# Recognizing a Loop-Built Surface on a Lachnospiraceae Acyltransferase

The target, an acyltransferase from Lachnospiraceae, presents a surface of loops in which aromatic and small aliphatic side chains lie among asparagines, charged groups and exposed backbone. A helical binder must cover the nonpolar parts while satisfying the polar groups it takes away from water.

Target sequence: MEKLKIILKICRTFVELLLKKIIHRGFYFNCVILKSKSAKIKINRLANLSIGAKVRLDDNCDIRSSKNLSIGRGSEIGVGTAIISTKTGTVEIEENVFLNRNCTVVSCEKIVIGAGTAIGYNVVILDHDHYYVKDGPQPWNKIKTAPVIIGKNVWIGANVTILAGTTIGDNAVIAAGSVIKGDIPKSKLILQKRSTEYREIK

The starting design is an 86-residue minibinder that meets this surface mainly with its second and third helices.

Starting sequence: SVDLSRYGLTPRLVESFAPFLRRARRRGLEEQVIMFLASLAETVDEDEFEENVETFRRFLERHGVDVSPEEFAEAARRFRREVRRR

Structure prediction before any mutation:
Amino acid sequence: MEKLKIILKICRTFVELLLKKIIHRGFYFNCVILKSKSAKIKINRLANLSIGAKVRLDDNCDIRSSKNLSIGRGSEIGVGTAIISTKTGTVEIEENVFLNRNCTVVSCEKIVIGAGTAIGYNVVILDHDHYYVKDGPQPWNKIKTAPVIIGKNVWIGANVTILAGTTIGDNAVIAAGSVIKGDIPKSKLILQKRSTEYREIK
Amino acid sequence: SVDLSRYGLTPRLVESFAPFLRRARRRGLEEQVIMFLASLAETVDEDEFEENVETFRRFLERHGVDVSPEEFAEAARRFRREVRRR
Repeated sequence: MEKLKIILKICRTFVELLLKKIIHRGFYFNCVILKSKSAKIKINRLANLSIGAKVRLDDNCDIRSSKNLSIGRGSEIGVGTAIISTKTGTVEIEENVFLNRNCTVVSCEKIVIGAGTAIGYNVVILDHDHYYVKDGPQPWNKIKTAPVIIGKNVWIGANVTILAGTTIGDNAVIAAGSVIKGDIPKSKLILQKRSTEYREIK
Repeated sequence: SVDLSRYGLTPRLVESFAPFLRRARRRGLEEQVIMFLASLAETVDEDEFEENVETFRRFLERHGVDVSPEEFAEAARRFRREVRRR
């Protein structure tokens, strides 16, 4: 009865999301969505959230919109992955995007993940950073932002960090464990070798 | 066809992936598979290796390339053994 279980899951999801749509004016969804019971969806007042057809939301994933968040047709949000649009941020996940388990996507300005892109586990994508001052109190509430634009058909390996102001061209391959900031050309392989530098503290 | 030497690879090293390379070529993804293999050759951690292989398999599958999990994982392990022998 595997087919029946899938149909019941779709129907349960439809009812749950329909109830959310009644309460949240900016919520839009397609009737064919596969959502785990443990997946969380939160939409703040006046925020927008759009979920396309055949989207899969796995166990314990966390989808939060405080401004604008869209998940395109056929995309899959893996176990425990968090996608968060803050009050100043927009997240656009295009069609057929795969985010593996335990990823973190948090926008304070703009994050775009292009169609057909696949992202490995434990990947962090942030379009913001905090200011640091050497002397005096740290300004934890002061945020510097720059958009992150990931192109179409990109493969990002596990344990990658994508920092504010990064643009990744279409068809790029980002090796696991990379820390990415800046412009990555289309159709390029990014391999980062690591070294440690020691300097004296004055 | 993609120049393997550009990525530090040889036909011998990628032999286990030959059927997947042909299938990916039909979808315009041959070079991305080669780039993936180049990145995989640098992967030391076993759990990271297994997860990257599965994530790339999912990438190929979502682009219409026929890839079984067992067949792809075996090809990847054969590739790693060949890399370690060079």

All structures and binding effects described here come from computation, not experiment. Each step mutates the parent, the best design up to that point, and is compared with it.

## Arg62Lys

Binding to the target after Arg62Lys is predicted to be much weaker. The binder's Arg62, on helix 3, forms a salt bridge with target Glu76, hydrogen-bonds to the Gly74 backbone and lies against Asn96 and Phe98. Lysine keeps the Gly74 and Asn96 contacts but loses the others, probably because its compact amine spans less than a guanidinium group. Arginine stays.

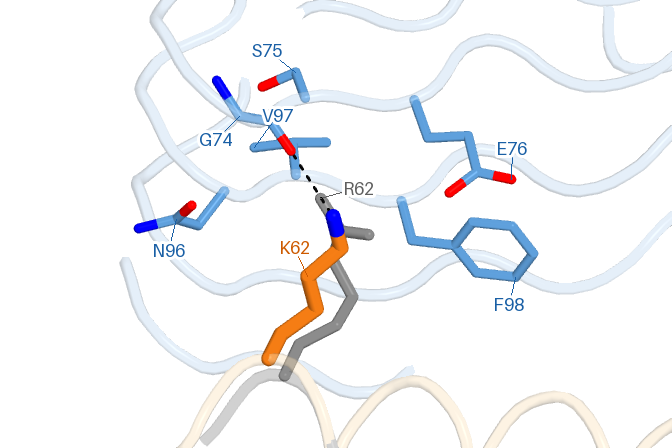
Arg62Lys near target Gly74, Glu76, Asn96 and Phe98, with the old side chain gray, the new one orange and target residues blue. Dashes in these pictures mark polar contacts in a single prediction; a bond that most other predictions lack is treated as absent in the text.

## Asp47Tyr and Arg58Phe

The predicted affinity of the Asp47Tyr/Arg58Phe variant comes out far behind the parent's. Both positions lie on helix 3. Tyrosine rests against target Tyr121, which aspartate only grazed. Phenylalanine preserves Arg58's contact with target Phe98 but cannot pair with Glu76. That lost salt bridge is a plausible cost, though the mutations are not separated. Neither is kept.

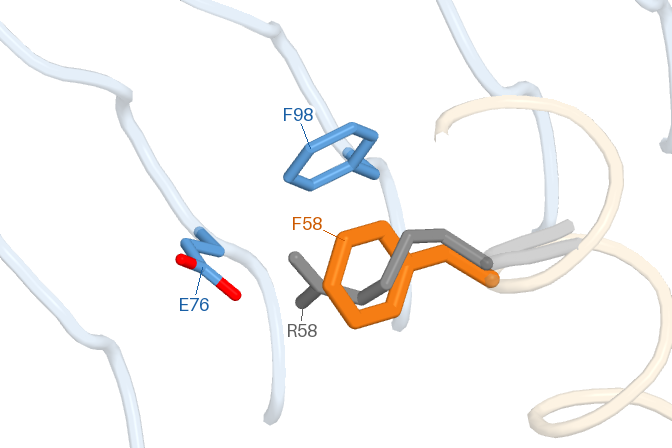
Arg58Phe beside target Glu76 and Phe98.

## Arg58Lys

Following Arg58Lys, predicted binding is reduced. Lysine retains both the salt bridge to target Glu76 and the packing on Phe98, so the contacts do not explain the decline. Arginine's flat guanidinium may fit better between a carboxylate and an aromatic ring, and it remains.

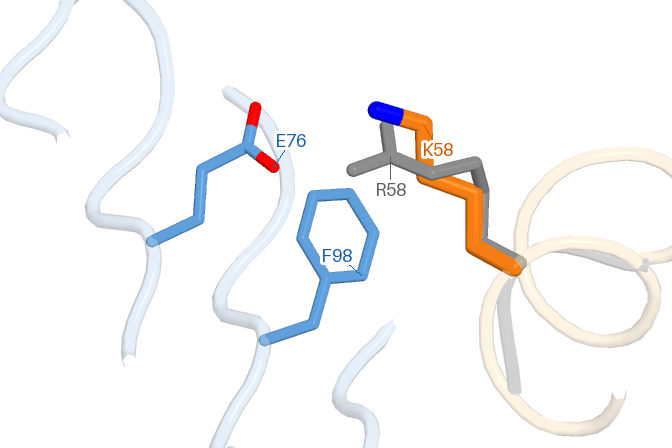
Arg58Lys with target Glu76 and Phe98.

## Met35Phe and Arg58Trp

Modelled binding after Met35Phe and Arg58Trp falls sharply, and the complex cannot be placed with confidence. In the parent, Met35 on helix 2 lies across target Val173, Ser187, Lys188 and Leu189. A rigid ring may fit there poorly, and tryptophan at 58 cannot form the Glu76 salt bridge, but either explanation is conjecture. Both mutations are dropped.

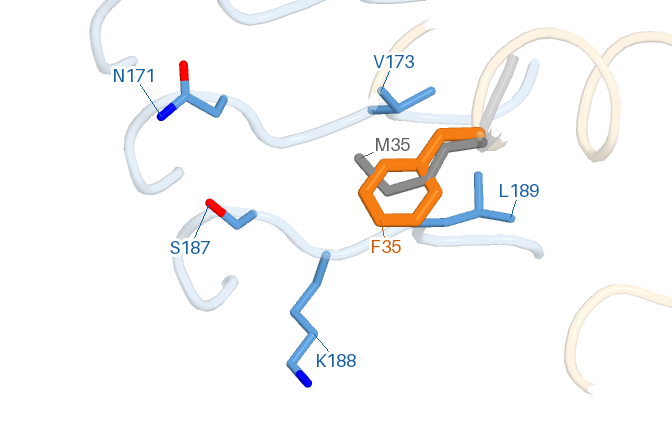
Met35Phe near target Val173, Ser187, Lys188 and Leu189.

## Phe56Tyr

Set against the parent, the Phe56Tyr variant comes out behind in predicted affinity. Either ring at this helix 3 position meets target Trp155. Elsewhere, binder Gln32 loses its packing on target Asn171, and binder Thr55 its packing on Gly120, suggesting that the added hydroxyl disturbs the fit. Phenylalanine stays.

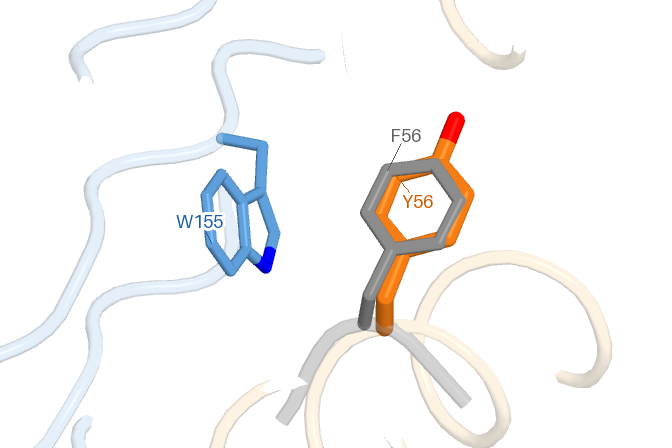
Phe56Tyr beside target Trp155.

## Glu42Ser

Following Glu42Ser, computed binding is weakened. Glutamate on helix 2 leans on target Leu191, which the shorter serine scarcely reaches. Even a charged side chain can offer nonpolar surface along its stem, and losing this may be the cost. The parent is retained.

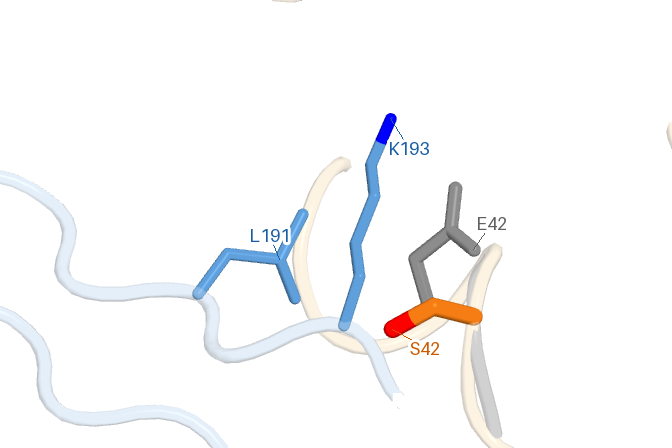
Glu42Ser near target Leu191 and Lys193.

## Phe56Ile

Binding after Phe56Ile is predicted to drop steeply. Isoleucine makes only glancing contact with target Trp155, where phenylalanine packed against it. Hydrophobicity alone seems insufficient: together with the tyrosine result, this suggests a preference for a broad, unsubstituted ring. Isoleucine is discarded.

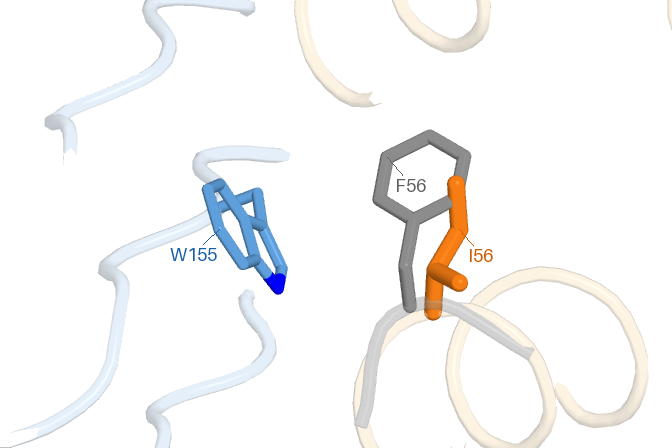
Phe56Ile beside target Trp155.

## Glu51Gln

The Glu51Gln variant comes out ahead of the parent in predicted affinity. Glutamine on helix 3 keeps the packing on target Tyr121 but gives up a salt bridge with Arg101. An unfavorable approach of binder Arg6 to target Lys188 also disappears, as does binder Thr55's contact with Phe98. These changes do not clearly explain the gain; perhaps a neutral amide is cheaper to strip of water than a carboxylate. This variant becomes the parent.

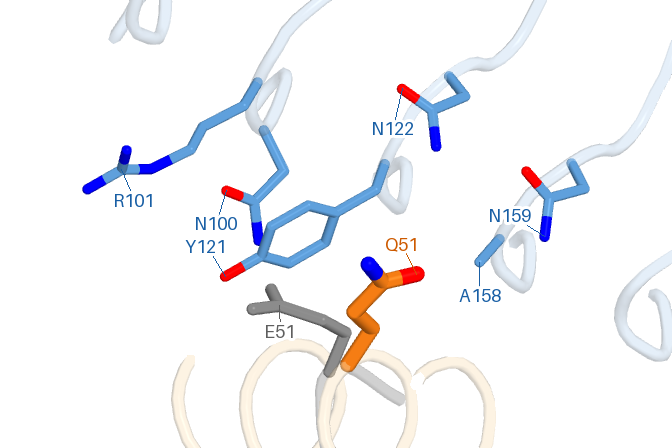
Glu51Gln among target Asn100, Arg101, Tyr121 and Asn159.

## Glu42Lys and His63Gln

Following Glu42Lys and His63Gln, predicted binding is greatly reduced. Lysine leaves target Leu191 and finds no stable partner. At 63, on helix 3, glutamine hydrogen-bonds to target Asn153 and the Gly116 backbone but lacks histidine's packing on those residues. Binder Ser39 also loses target Ala175, and binder Glu48 its hydrogen bond to Asn159. Either mutation could be responsible, and neither is kept.

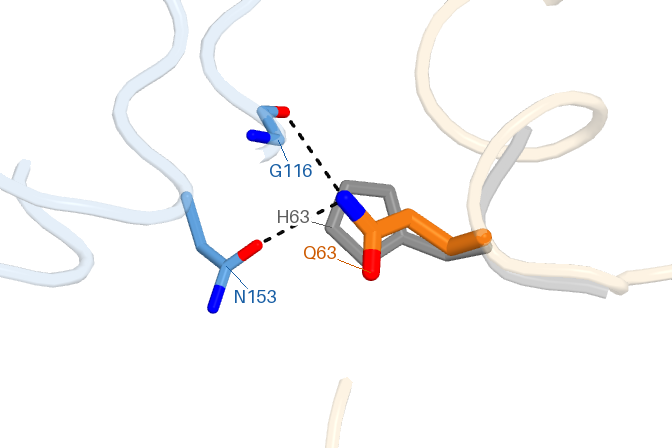
His63Gln with target Gly116 and Asn153.

## Arg62Met

Binding after Arg62Met is predicted to improve. Methionine abandons arginine's salt bridge with target Glu76 and its hydrogen bonds to Gly74 and Asn96, settling instead against Val97, Phe98, Gly116 and Ala118. Nonpolar packing apparently more than repays the lost polar contacts, even though binder Arg6 again nears target Lys188. Lysine, by contrast, gave up the salt bridge without gaining this patch. Met62 joins the parent.

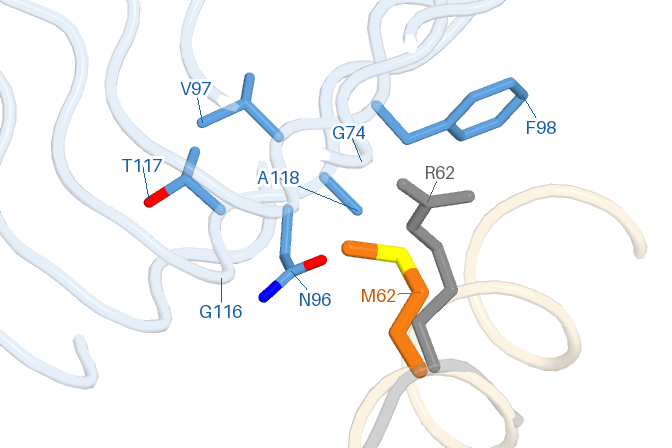
Arg62Met among target Gly74, Asn96, Val97, Phe98, Gly116 and Ala118.

## Phe36Tyr and Asn52Val

The modelled affinity of the Phe36Tyr/Asn52Val variant falls far behind the parent's. Tyrosine on helix 2 still meets target Trp155, as phenylalanine did. Valine on helix 3 loses asparagine's packing on Trp155 and its hydrogen bond to the target's Ala158 backbone, only brushing Tyr121 and Ala158. An unsatisfied backbone group could be costly, although the tyrosine may contribute too. Both are set aside.

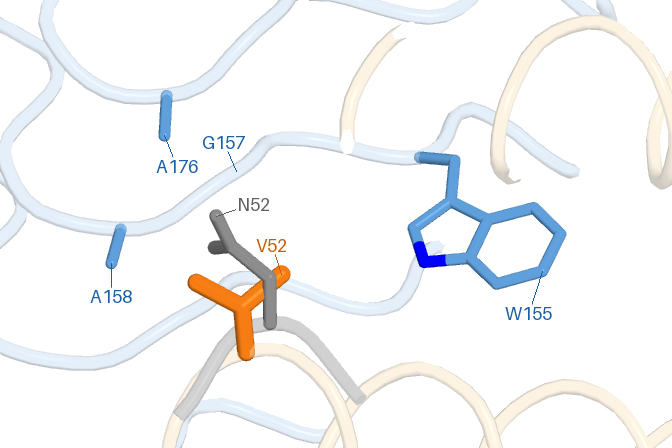
Asn52Val near target Trp155, Gly157, Ala158 and Ala176.

## Glu54Asp and Met62Arg

Following Glu54Asp and Met62Arg, predicted binding is essentially unaltered. Aspartate on helix 3 keeps glutamate's hydrogen bond and packing with target Tyr121 and adds a bond to Asn100. Arginine recovers its polar contacts with target Gly74, Glu76 and Asn96 while leaving Val97, Gly116 and Ala118. Since methionine earlier outperformed arginine, Asp54 may be offsetting a loss, but it is not tested alone. The parent stands.

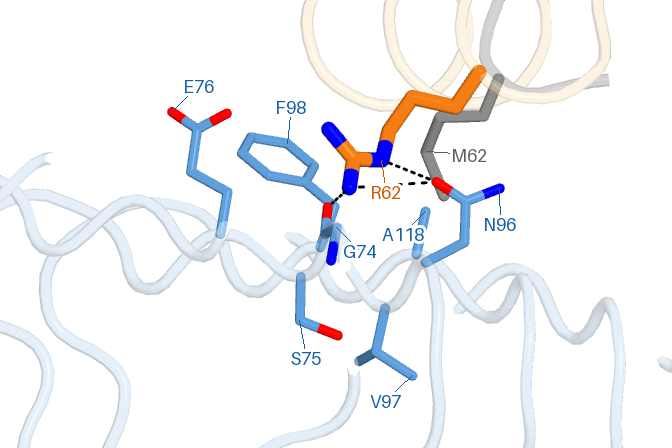
Met62Arg among target Gly74, Glu76, Asn96, Val97, Phe98 and Ala118.

## Gln32His and His63Glu

Binding after Gln32His and His63Glu is predicted to be far weaker, with no reliable arrangement of the complex. The parent's Gln32, on helix 2, hydrogen-bonds to the backbone of target Asn153 and Asn171, while His63 bonds to the Gly116 backbone and lies against Asn153. Replacing both may unseat neighboring anchors, though their shares cannot be assigned. Neither mutation is kept.

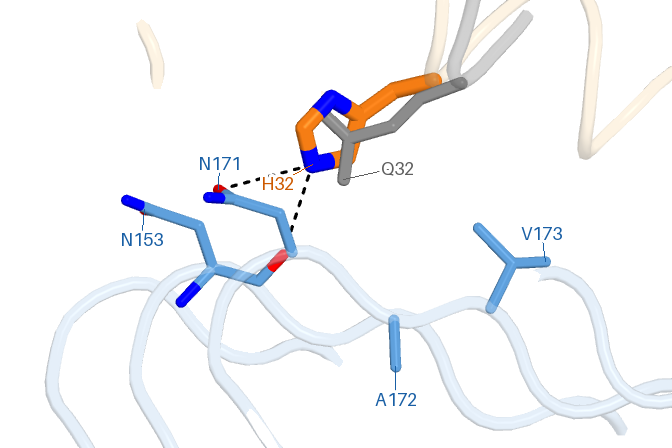
Gln32His near target Asn153, Asn171, Ala172 and Val173.

## Thr43Val and Asn52Asp

The Thr43Val/Asn52Asp variant comes out ahead of the parent in computed affinity. Valine, in the loop between helices 2 and 3, lightly touches target Ala176, whereas threonine had no lasting contact. Aspartate preserves asparagine's packing on target Trp155 and hydrogen bonding to the Ala158 backbone. Binder Arg6 also moves off target Lys188. These modest changes neither explain the gain nor single out one mutation. Both are carried forward.

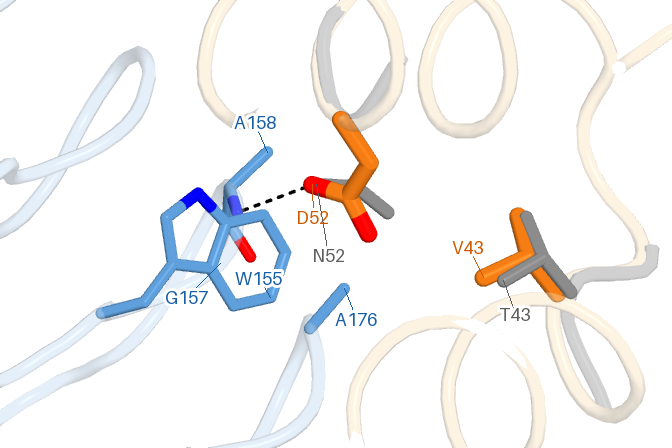
Asn52Asp and Thr43Val near target Trp155, Gly157, Ala158 and Ala176.

## Glu42Phe

Following Glu42Phe, predicted binding is about the same. In this parent, glutamate only skims target Leu191 and Lys193. Phenylalanine packs on Leu191 without evident benefit, so extra nonpolar bulk here seems tolerated but unrewarded. Glutamate remains.

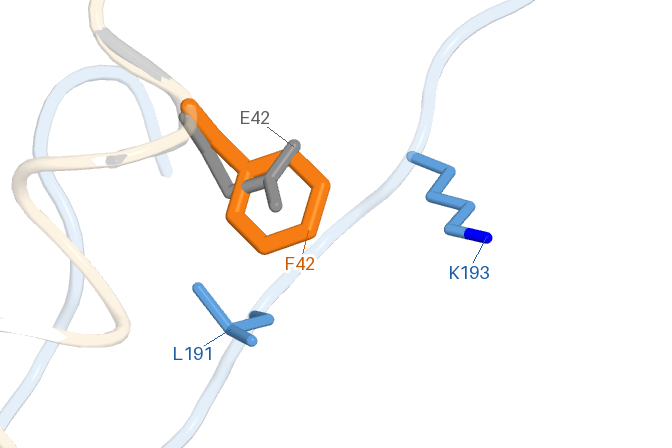
Glu42Phe beside target Leu191 and Lys193.

## What this target asks of a binder

The best design carries Thr43Val, Glu51Gln, Asn52Asp and Arg62Met. It is predicted to bind far better than the starting design, through a confidently modelled interface.

Final sequence: SVDLSRYGLTPRLVESFAPFLRRARRRGLEEQVIMFLASLAEVVDEDEFEQDVETFRRFLEMHGVDVSPEEFAEAARRFRREVRRR

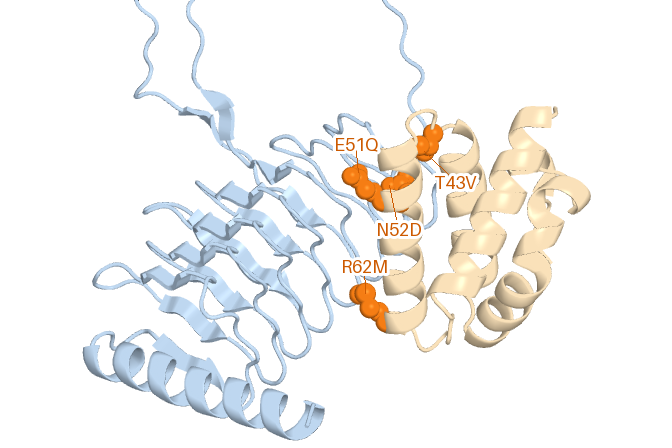
The final complex, with the target pale blue, the binder pale orange and the side chains that differ from the start as orange spheres.

The predictions favor a nonpolar center around target Trp155, formed by binder Phe36, Thr55, Phe56 and Phe59, with a plain aromatic ring at 56. Flexible methionines flank it, at 35 over target Val173 and Leu189 and at 62 over Val97, Phe98 and Ala118.

Polar binder residues complete the interface: Gln32, Asp52 and His63 engage target backbone, Arg58 pairs with Glu76, and neutral Gln51 lies on Tyr121. Support for Gln32, Met35, Phe36, Val43, Asp52 and His63 comes only from paired mutations, and Thr55 and Phe59 are never varied.

The predictions disfavor lysine at 58 or 62, tyrosine or isoleucine at 56, and serine at 42, as well as the combinations that put an aromatic ring at 58 or remove the backbone hydrogen bond at 52. Salt bridges need judging individually, since the best design keeps the one at 58 and gives up those at 51 and 62.